The target is lymphotoxin-alpha from Notamacropus eugenii.

Target sequence: APNPDNSHSSSPAPPQTAQHLSQKSLKRETLKPAAHLVGDPSVQDSIHWRANTDHAFLRHGFSLSNNSLLVPTSGLYFVYSQVVFSGASCSEITPTLLYLSHEVLLFSSKYQVHVPLLSAQKSVCSGTQGPWMRSVYQGAVFLLTQGDRLSTYTDGVSHLLQSPSSVFFGAFAL

Starting antibody Fv: VH: QITLKESGPTLVKPTQTLTLTCTVSGFSLTNYRIHWIRQPPGKALEWLGVILSGNFKSYNAAFMSRLTITKDNSKNQVVLTMNNMDPVDTATYYCARSEPTKYYFDYWGQGTLVTVSS VL: DIQMTQSPSSLSASVGDRVTITCKASQDVKNRLAWYQQKPGKAPKLLIYDASSLHTGVPDRFSGSGYGTDFTFTISSLQPEDIATYFCQQNYTLLATFGQGTKLEIK

The predicted pose of the binder on its target:
Amino acid sequence: APNPDNSHSSSPAPPQTAQHLSQKSLKRETLKPAAHLVGDPSVQDSIHWRANTDHAFLRHGFSLSNNSLLVPTSGLYFVYSQVVFSGASCSEITPTLLYLSHEVLLFSSKYQVHVPLLSAQKSVCSGTQGPWMRSVYQGAVFLLTQGDRLSTYTDGVSHLLQSPSSVFFGAFAL
Amino acid sequence: QITLKESGPTLVKPTQTLTLTCTVSGFSLTNYRIHWIRQPPGKALEWLGVILSGNFKSYNAAFMSRLTITKDNSKNQVVLTMNNMDPVDTATYYCARSEPTKYYFDYWGQGTLVTVSS
Amino acid sequence: DIQMTQSPSSLSASVGDRVTITCKASQDVKNRLAWYQQKPGKAPKLLIYDASSLHTGVPDRFSGSGYGTDFTFTISSLQPEDIATYFCQQNYTLLATFGQGTKLEIK
């Protein structure tokens, strides 16, 4: 919760410092880019990110195009994503493992290359017998440049538990 | 057991479109990624690109205007299409496998030499 | 693009010798560096990943070290079957870039 940045005191004329802090706080809040995306369960061969449903949003310059977040200003950002995988049971006791992964990728506008920022891999059906579930949440702070794009890639999409509270992707400026 | 094999024409005329198919066996395209890489005679290997999903592709910027990579998981095939071939595109073309989240190539096809000349 | 510069470009050594090849990246690639062996007319074969980890089935006379921009590949005791070209590859970015290679010959 933000600290109160307005003077609640009935003191005489607050100093310029109080007005300056209030203006600084308001400017910072109105310019801090933020985005939270949720998966579209009707798309089965990849995660299609949506901003216009549930509690998803784009604010203060973030835009979503080509299934990626366009970074509106250079600075430090917290970048995060979660997916949840599930299955009814492992078919027969087989030596073949099922590999699941989820990555957050940066496409650098300056260098025109993808860089993996966050990566996680899970395997299942090594001794798993009944219904199974694997949750993957990742988040960290990164220095991003205006024009960069953030996207995700997921192996095992057919096993995703598609719900807005389980499959999401976002970033916000610090 | 694990194999990758490039197939397609070995001679292409300038301006024509090259189509190469990588056929894999011993592993699933849903579990591994296939990249295209080429080696011009006497020169360093050049990475061309990878397709991760229908909507997620990563291509070398030098080739992206004329390059398309598609895959068909059920046929175990990854296809490279490269438009407007030029004699400088003469190279041995490889497909290579990487594990998810890893971007080094643990298995390669034998390669196919594609010569671009009139 | 991250440029990978190898040295030397070619090298001649005797069986049993220690061989060292270096690779320099134009930018910090962390430990995201792989080494490959390529024999004439054959596909590259992965030897080392993450700068120093041996790929399965690779003899332990091969080793690698380094972090950041400067990397070293070593064959501790050269064998006749090690005649090949060796090259490095950064994988810090998805756009893999490769060294031009070091051709190794036996005297």
């Amino acid at each position: 919760a933000p600290n109160p940045d307005n003077s609640h005191s009935s003191s005489p004329a607050p100093p310029q410092t109080a007005q300056h802090l209030s203006q600084k706080s308001l400017k910072r809040e109105t310019l801090k880019p933020a985005a939270h995306l949720v998966g579209d369960p009707s798309v089965q061969d990849s995660i299609h990110w949506r901003a216009n449903t549930d509690h998803a949003f784009l604010r203060h310059g973030f835009s979503l195009s080509n299934n990626s977040l366009l970074v509106p200003t250079s600075g430090l950002y917290f970048v995060y994503s979660q997916v949840v995988f599930s299955g009814a049971s492992c078919s027969e006791i087989t030596p073949t493992l099922l590999y699941l992964s989820h990555e957050v990728l940066l496409f650098s506008s300056k260098y025109q290359v993808h860089v993996p920022l966050l990566s996680a891999q899970k395997s299942v059906c090594s001794g798993t017998q009944g219904p199974w579930m694997r949750s993957v949440y990742q988040g960290a702070v990164f220095l991003l440049t205006q024009g960069d794009r953030l996207s995700t890639y997921t192996d095992g999409v057919s096993h995703l538990l598609q719900s807005p509270s389980s499959v999401f992707f976002g970033a916000f400026a610090l | 057991q694990i194999t990758l094999k490039e197939s397609g024409p070995t001679l292409v005329k300038p301006t024509q479109t090259l189509t190469l198919t990588c056929t894999v066996s011993g592993f699933s395209l849903t579990n591994y990624r296939i990249h295209w890489i080429r080696q011009p005679p006497g020169k360093a290997l050049e990475w061309l690109g990878v397709i991760l999903s229908g909507n997620f592709k990563s291509y070398n910027a030098a080739f992206m205007s004329r390059l398309t990579i598609t895959k068909d998981n059920s046929k175990n095939q990854v296809v490279l299409t490269m438009n407007n071939m030029d004699p400088v595109d003469t190279a041995t073309y490889y497909c290579a496998r990487s594990e998810p989240t890893k971007y080094y190539f643990d298995y390669w096809g034998q390669g196919t030499l594609v010569t671009v000349s009139s | 693009d991250i440029q990978m510069t190898q040295s030397p470009s070619s090298l001649s050594a005797s069986v049993g010798d220690r061989v060292t090849i270096t690779c320099k990246a134009s930018q910090d690639v962390k430990n995201r560096l792989a080494w490959y062996q390529q024999k004439p007319g054959k596909a590259p074969k992965l030897l080392i990943y993450d700068a120093s980890s041996l790929h399965t089935g690779v003899p332990d006379r091969f080793s690698g070290s380094g972090y950041g921009t400067d990397f070293t590949f070593t064959i501790s005791s050269l064998q006749p079957e090690d005649i090949a070209t060796y090259f490095c590859q950064q994988n810090y970015t998805l756009l893999a870039t490769f060294g031009q290679g070091t051709k190794l010959e036996i005297k």

All structures and binding effects described here were inferred by computation, not observed in experiments.

## Variant 1: heavy-chain S58D

Heavy-chain S58 (numbered sequentially along each chain), in CDR-H2, hydrogen-bonded to target H114. Swapping it for aspartate was predicted to be beneficial, and S58D was carried forward. The aspartate only grazed H114. Nearby, heavy-chain S53 gained a hydrogen bond to the backbone of target T154, while the backbone of heavy-chain L52 lost one to target Y153. This exchange did not clearly explain the gain.

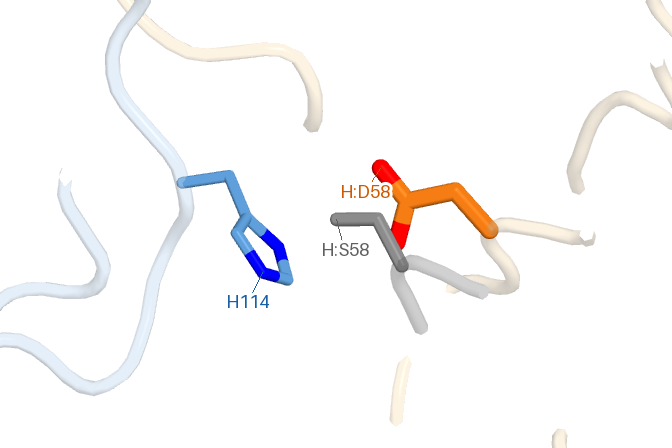
Heavy-chain S58D beside target H114, with the old side chain gray, the new one orange and the target blue. These views use one predicted model apiece and draw its polar contacts as dashes; only those that persist from model to model count as bonds in the text.

## Variant 2: light-chain K30S

In CDR-L1, light-chain K30 had no lasting contact with the target. K30S was predicted to be beneficial and joined the best design so far. The serine made no stable contact either, but heavy-chain R33, L52 and S53 gained contacts with target D155, and some with target Y153 and T154 were lost. Any benefit was probably indirect.

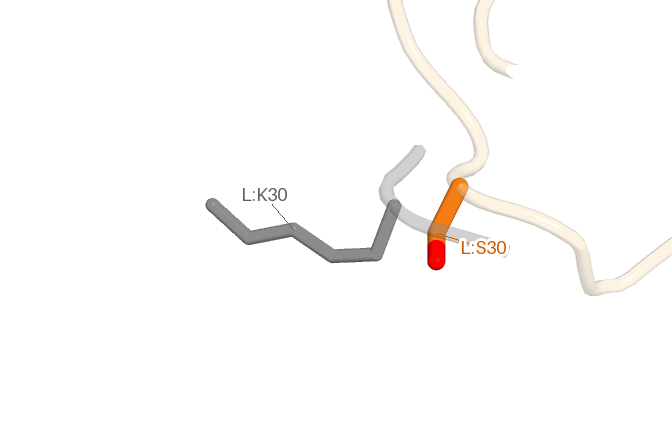
Light-chain K30S, with no target residue near enough to draw.

## Variant 3: light-chain Y92F

This swap removed the hydroxyl from light-chain Y92, a CDR-L3 residue that rested against target V115. It was predicted to be neutral, so tyrosine stayed. The phenylalanine just brushed target V115 and P116, and packing was lost between heavy-chain R33 and target D155 and between light-chain L94 and V115. The hydroxyl appeared to contribute little.

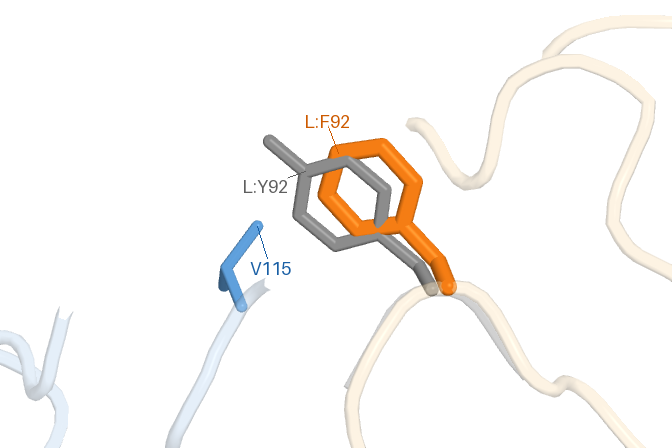
Light-chain Y92F with target V115.

## Variant 4: heavy-chain Y103F

Heavy-chain Y103, in CDR-H3, hydrogen-bonded to target E103 and packed against both E103 and target P116. Phenylalanine here was predicted to be strongly deleterious and was not kept. The complex could not be modelled reliably, leaving the new contacts unknown. Since only the hydroxyl was removed, its bond to the carboxylate was probably important: covering an acidic group without giving it a partner is costly.

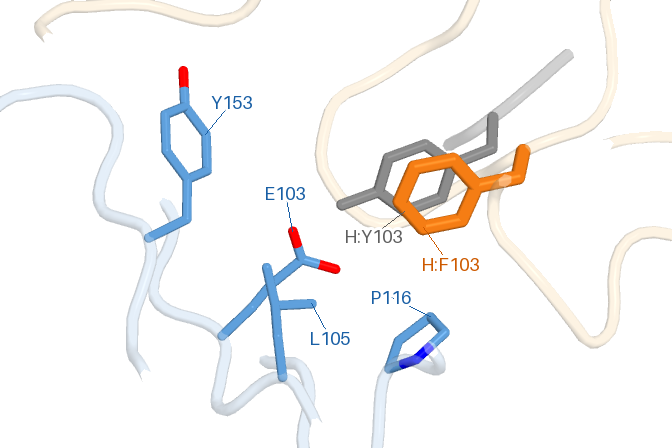
Heavy-chain Y103F with target E103, L105, P116 and Y153.

## Variant 5: heavy-chain L52F/D58S

Two CDR-H2 swaps came together, one restoring the starting serine. In the best design so far, heavy-chain L52 lay against target Y153 and D155, and heavy-chain D58 had come to pack against Y153 and hydrogen-bond to it. The pair was predicted to be beneficial, and both swaps were carried forward.

The antibody shifted on the target. In the heavy chain, F52 packed against target Y153, S58 regained its bond to target H114, the G54 backbone bonded to Y153, and F56 settled onto target L105 and H114. Heavy-chain N31 let go of target L97 and Y99. A better-seated CDR-H2 may explain the gain, but neither swap could be credited alone.

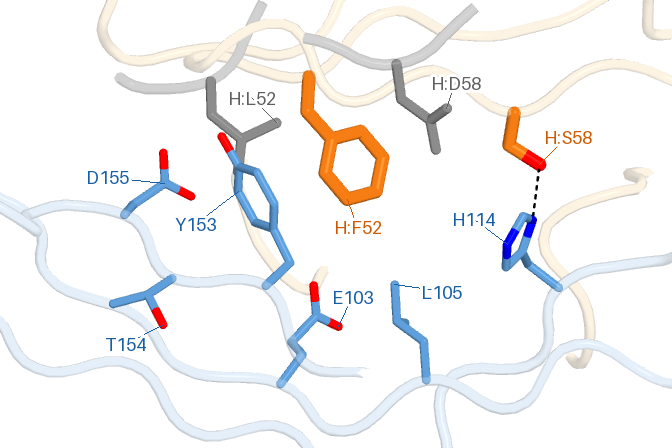
Heavy-chain L52F/D58S with target E103, L105, H114, Y153, T154 and D155.

## Variant 6: heavy-chain G54I

Heavy-chain G54 reached target Y153 through a backbone hydrogen bond. Putting isoleucine there was predicted to be neutral, and glycine remained. The isoleucine found no consistent partner, and heavy-chain S53 lost its bond to target D155, but heavy-chain R33 and S53 both gained packing against Y153. These changes may have offset each other.

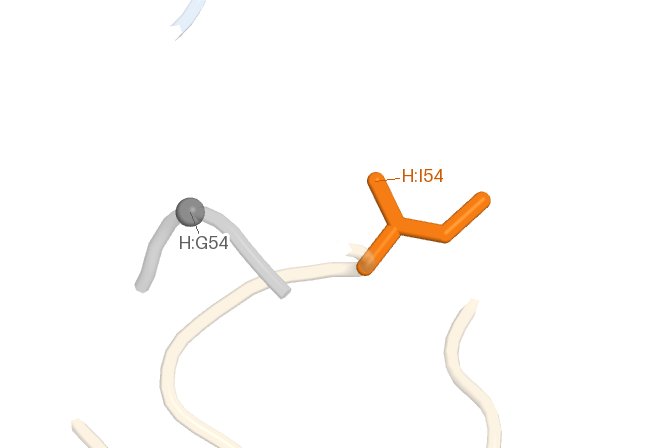
Heavy-chain G54I, with the old binder laid onto the new pose and no target residue near enough to draw.

## Variant 7: heavy-chain T30E/R33V

Both swaps lay in CDR-H1, where heavy-chain T30 skimmed target D155 and heavy-chain R33 formed salt bridges with target E103 and D155. Together they were predicted to be strongly deleterious, and neither was kept. No trustworthy model of the complex emerged. Removing a positive charge and adding a negative one beside an acidic patch could both have hurt, but their effects were not separated.

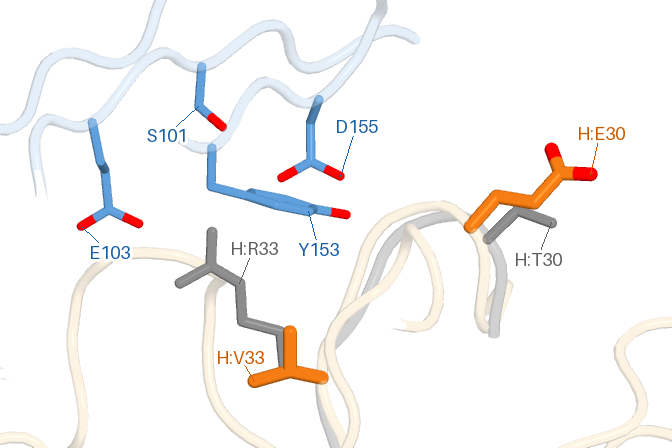
Heavy-chain T30E/R33V laid onto the earlier design's pose, with target S101, E103, Y153 and D155.

## Variant 8: light-chain Y92L

By now, light-chain Y92 made only glancing contact with target V115 and P116. A swap to leucine was predicted to be neutral, leaving the best design so far unchanged. Leucine touched the same residues just as lightly. Taken with Y92F, this suggested that the position needed neither a hydroxyl nor an aromatic ring.

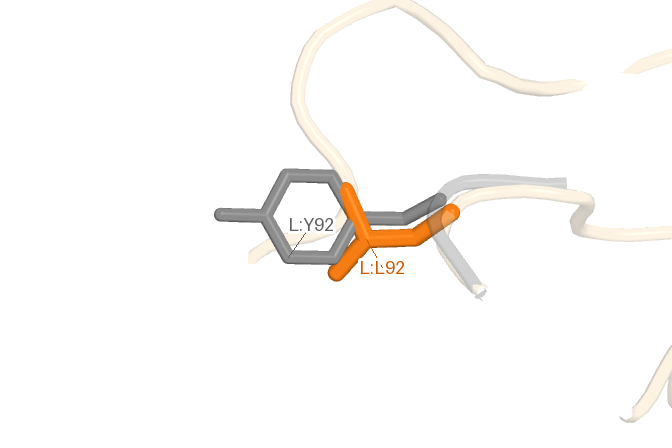
Light-chain Y92L, with no target residue close enough to show.

## Variant 9: light-chain L94G

Light-chain L94, in CDR-L3, made a backbone-to-backbone hydrogen bond with target H114 and packed against target H114 and P116. Removing its side chain was predicted to be strongly deleterious, so leucine stayed. Glycine merely skirted target V113 through P116, and new contacts elsewhere with target Y111 and V113 did not compensate. The likely cost was lost nonpolar packing, perhaps compounded by a more flexible loop that no longer held the backbone bond.

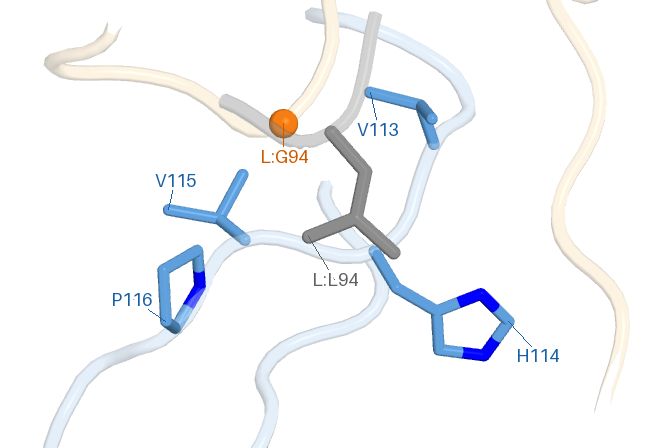
Light-chain L94G with target V113, H114, V115 and P116.

## Variant 10: heavy-chain P100N

In CDR-H3, heavy-chain P100 sat against target D155. P100N was predicted to be deleterious and was dropped. The asparagine did hydrogen-bond to D155, though heavy-chain S58 lost its packing against target H114. Proline restricts the backbone, and its hold on the loop's shape may have been worth more than an added polar contact.

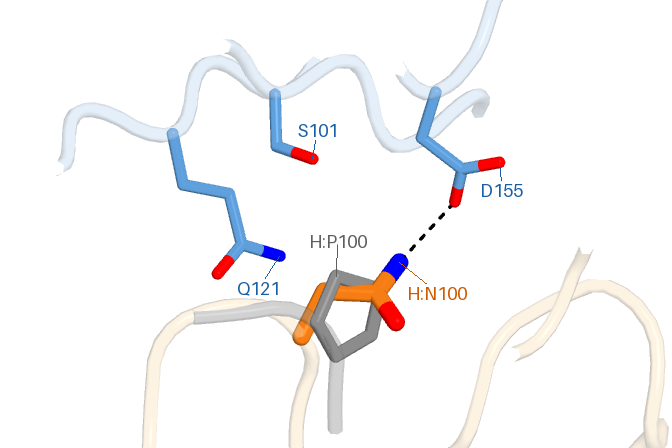
Heavy-chain P100N with target S101, Q121 and D155.

## Variant 11: heavy-chain R33Y

Heavy-chain R33, the salt-bridge partner of target E103 and D155, was this time changed alone. Tyrosine in its place was predicted to be deleterious, and arginine was retained. The antibody sat differently on the target, with the tyrosine making only faint contact with target P116. Consistent with T30E/R33V, the acidic pair seemed to need a positive charge opposite it.

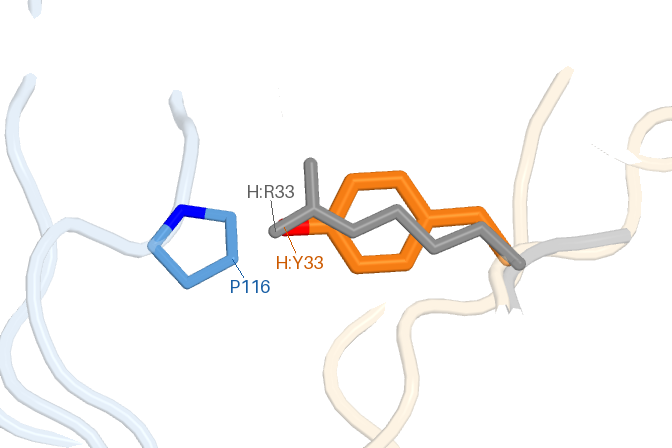
Heavy-chain R33Y with target P116, the old binder laid onto the new pose.

## Variant 12: light-chain L94N

Light-chain L94, lying against target H114 and P116, was swapped for a polar residue of similar size. L94N was predicted to be strongly deleterious and was set aside. Asparagine kept the backbone-to-backbone bond and the packing with H114, and even added a bond to its backbone, but no longer packed against P116. Alongside L94G, this pointed to leucine's nonpolar side chain as the important feature.

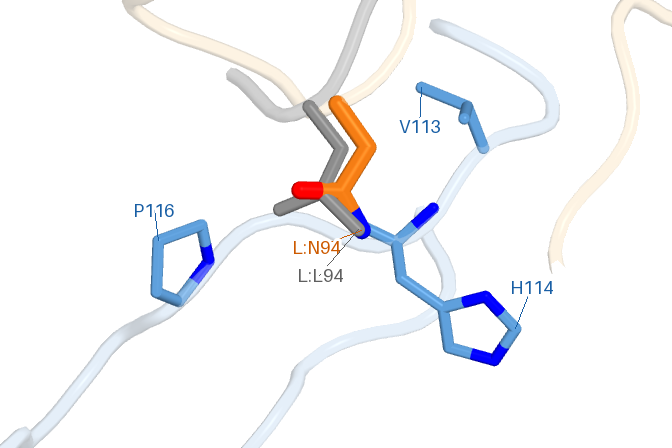
Light-chain L94N with target V113, H114 and P116.

## Variant 13: heavy-chain F56R

The ring of heavy-chain F56, in CDR-H2, nestled among target L105, H114 and Y153. Replacing it with arginine was predicted to be strongly deleterious, so the ring stayed. Arginine kept only the Y153 contact, and heavy-chain S58 lost its hold on H114. Although contacts formed elsewhere, a flexible, charged side chain was probably a poor match for this largely nonpolar patch.

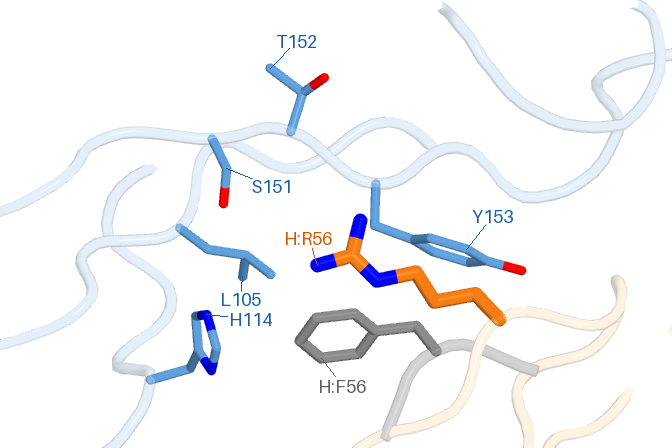
Heavy-chain F56R with target L105, H114, S151, T152 and Y153.

## Variant 14: heavy-chain S53M

Heavy-chain S53 hydrogen-bonded to target D155. Methionine at this position was predicted to be deleterious and was not adopted. It packed against D155 and bonded to target Y153 through its backbone, while heavy-chain S58 lost packing against target H114. The carboxylate was probably better served by a small hydrogen-bond donor than by a long nonpolar neighbor.

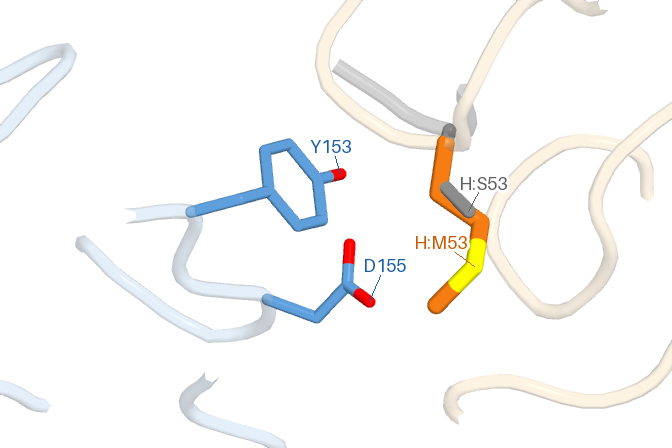
Heavy-chain S53M with target Y153 and D155.

## Variant 15: heavy-chain F52R

Heavy-chain F52 leaned on target Y153. The swap to arginine was predicted to be strongly deleterious, and phenylalanine was kept. Arginine still packed against Y153, but heavy-chain F56 came away from target L105 and H114, and heavy-chain S58 lost its bond to H114. A charge where leucine and phenylalanine had both fitted may have unsettled the rest of CDR-H2.

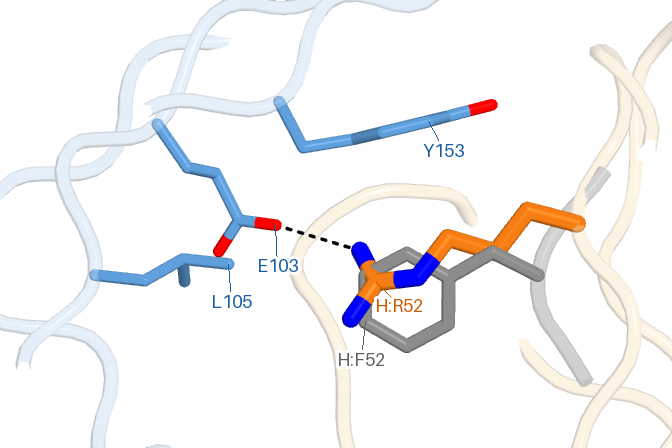
Heavy-chain F52R with target E103, L105 and Y153.

## The overall best design and what the target favors

The best design overall was variant 5: VH: QITLKESGPTLVKPTQTLTLTCTVSGFSLTNYRIHWIRQPPGKALEWLGVIFSGNFKSYNAAFMSRLTITKDNSKNQVVLTMNNMDPVDTATYYCARSEPTKYYFDYWGQGTLVTVSS VL: DIQMTQSPSSLSASVGDRVTITCKASQDVSNRLAWYQQKPGKAPKLLIYDASSLHTGVPDRFSGSGYGTDFTFTISSLQPEDIATYFCQQNYTLLATFGQGTKLEIK

It differed from the start by heavy-chain L52F and light-chain K30S, since heavy-chain S58D had been reversed. Together these swaps were predicted to be strongly beneficial, and the interface was modelled with confidence.

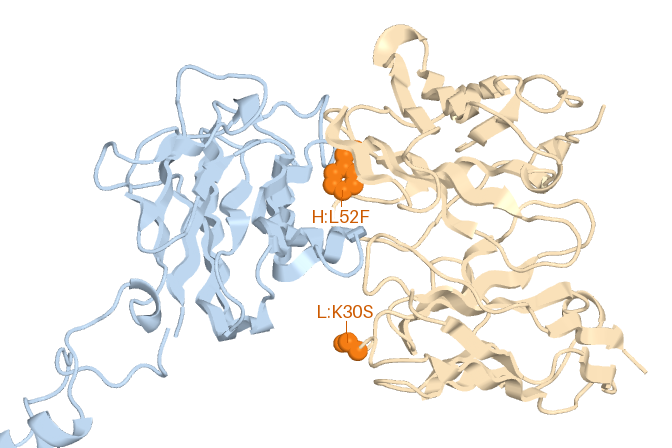
The whole final complex, with the target pale blue, the binder pale orange and the side chains changed by heavy-chain L52F and light-chain K30S as orange spheres.

The predictions favored a binder that matched two kinds of surface on the target's strands. The acidic pair, target E103 and D155, was best met by a positive charge at heavy-chain R33 and hydroxyl donors at heavy-chain Y103 and S53, with a rigid proline at heavy-chain position 100. The less polar surface of target L105, H114, P116 and Y153 favored aromatic rings at heavy-chain F52 and F56 and an aliphatic side chain at light-chain L94. Target H114 also took hydrogen bonds from heavy-chain S58 and the light-chain L94 backbone.

Toward the margins, light-chain position 92 and heavy-chain position 54 tolerated the swaps tried, and serine was favored over lysine at light-chain position 30 for no evident structural reason. The predictions argued against removing the acidic pair's partners, replacing the CDR-H2 rings with arginine, or giving up nonpolar packing for an extra hydrogen bond.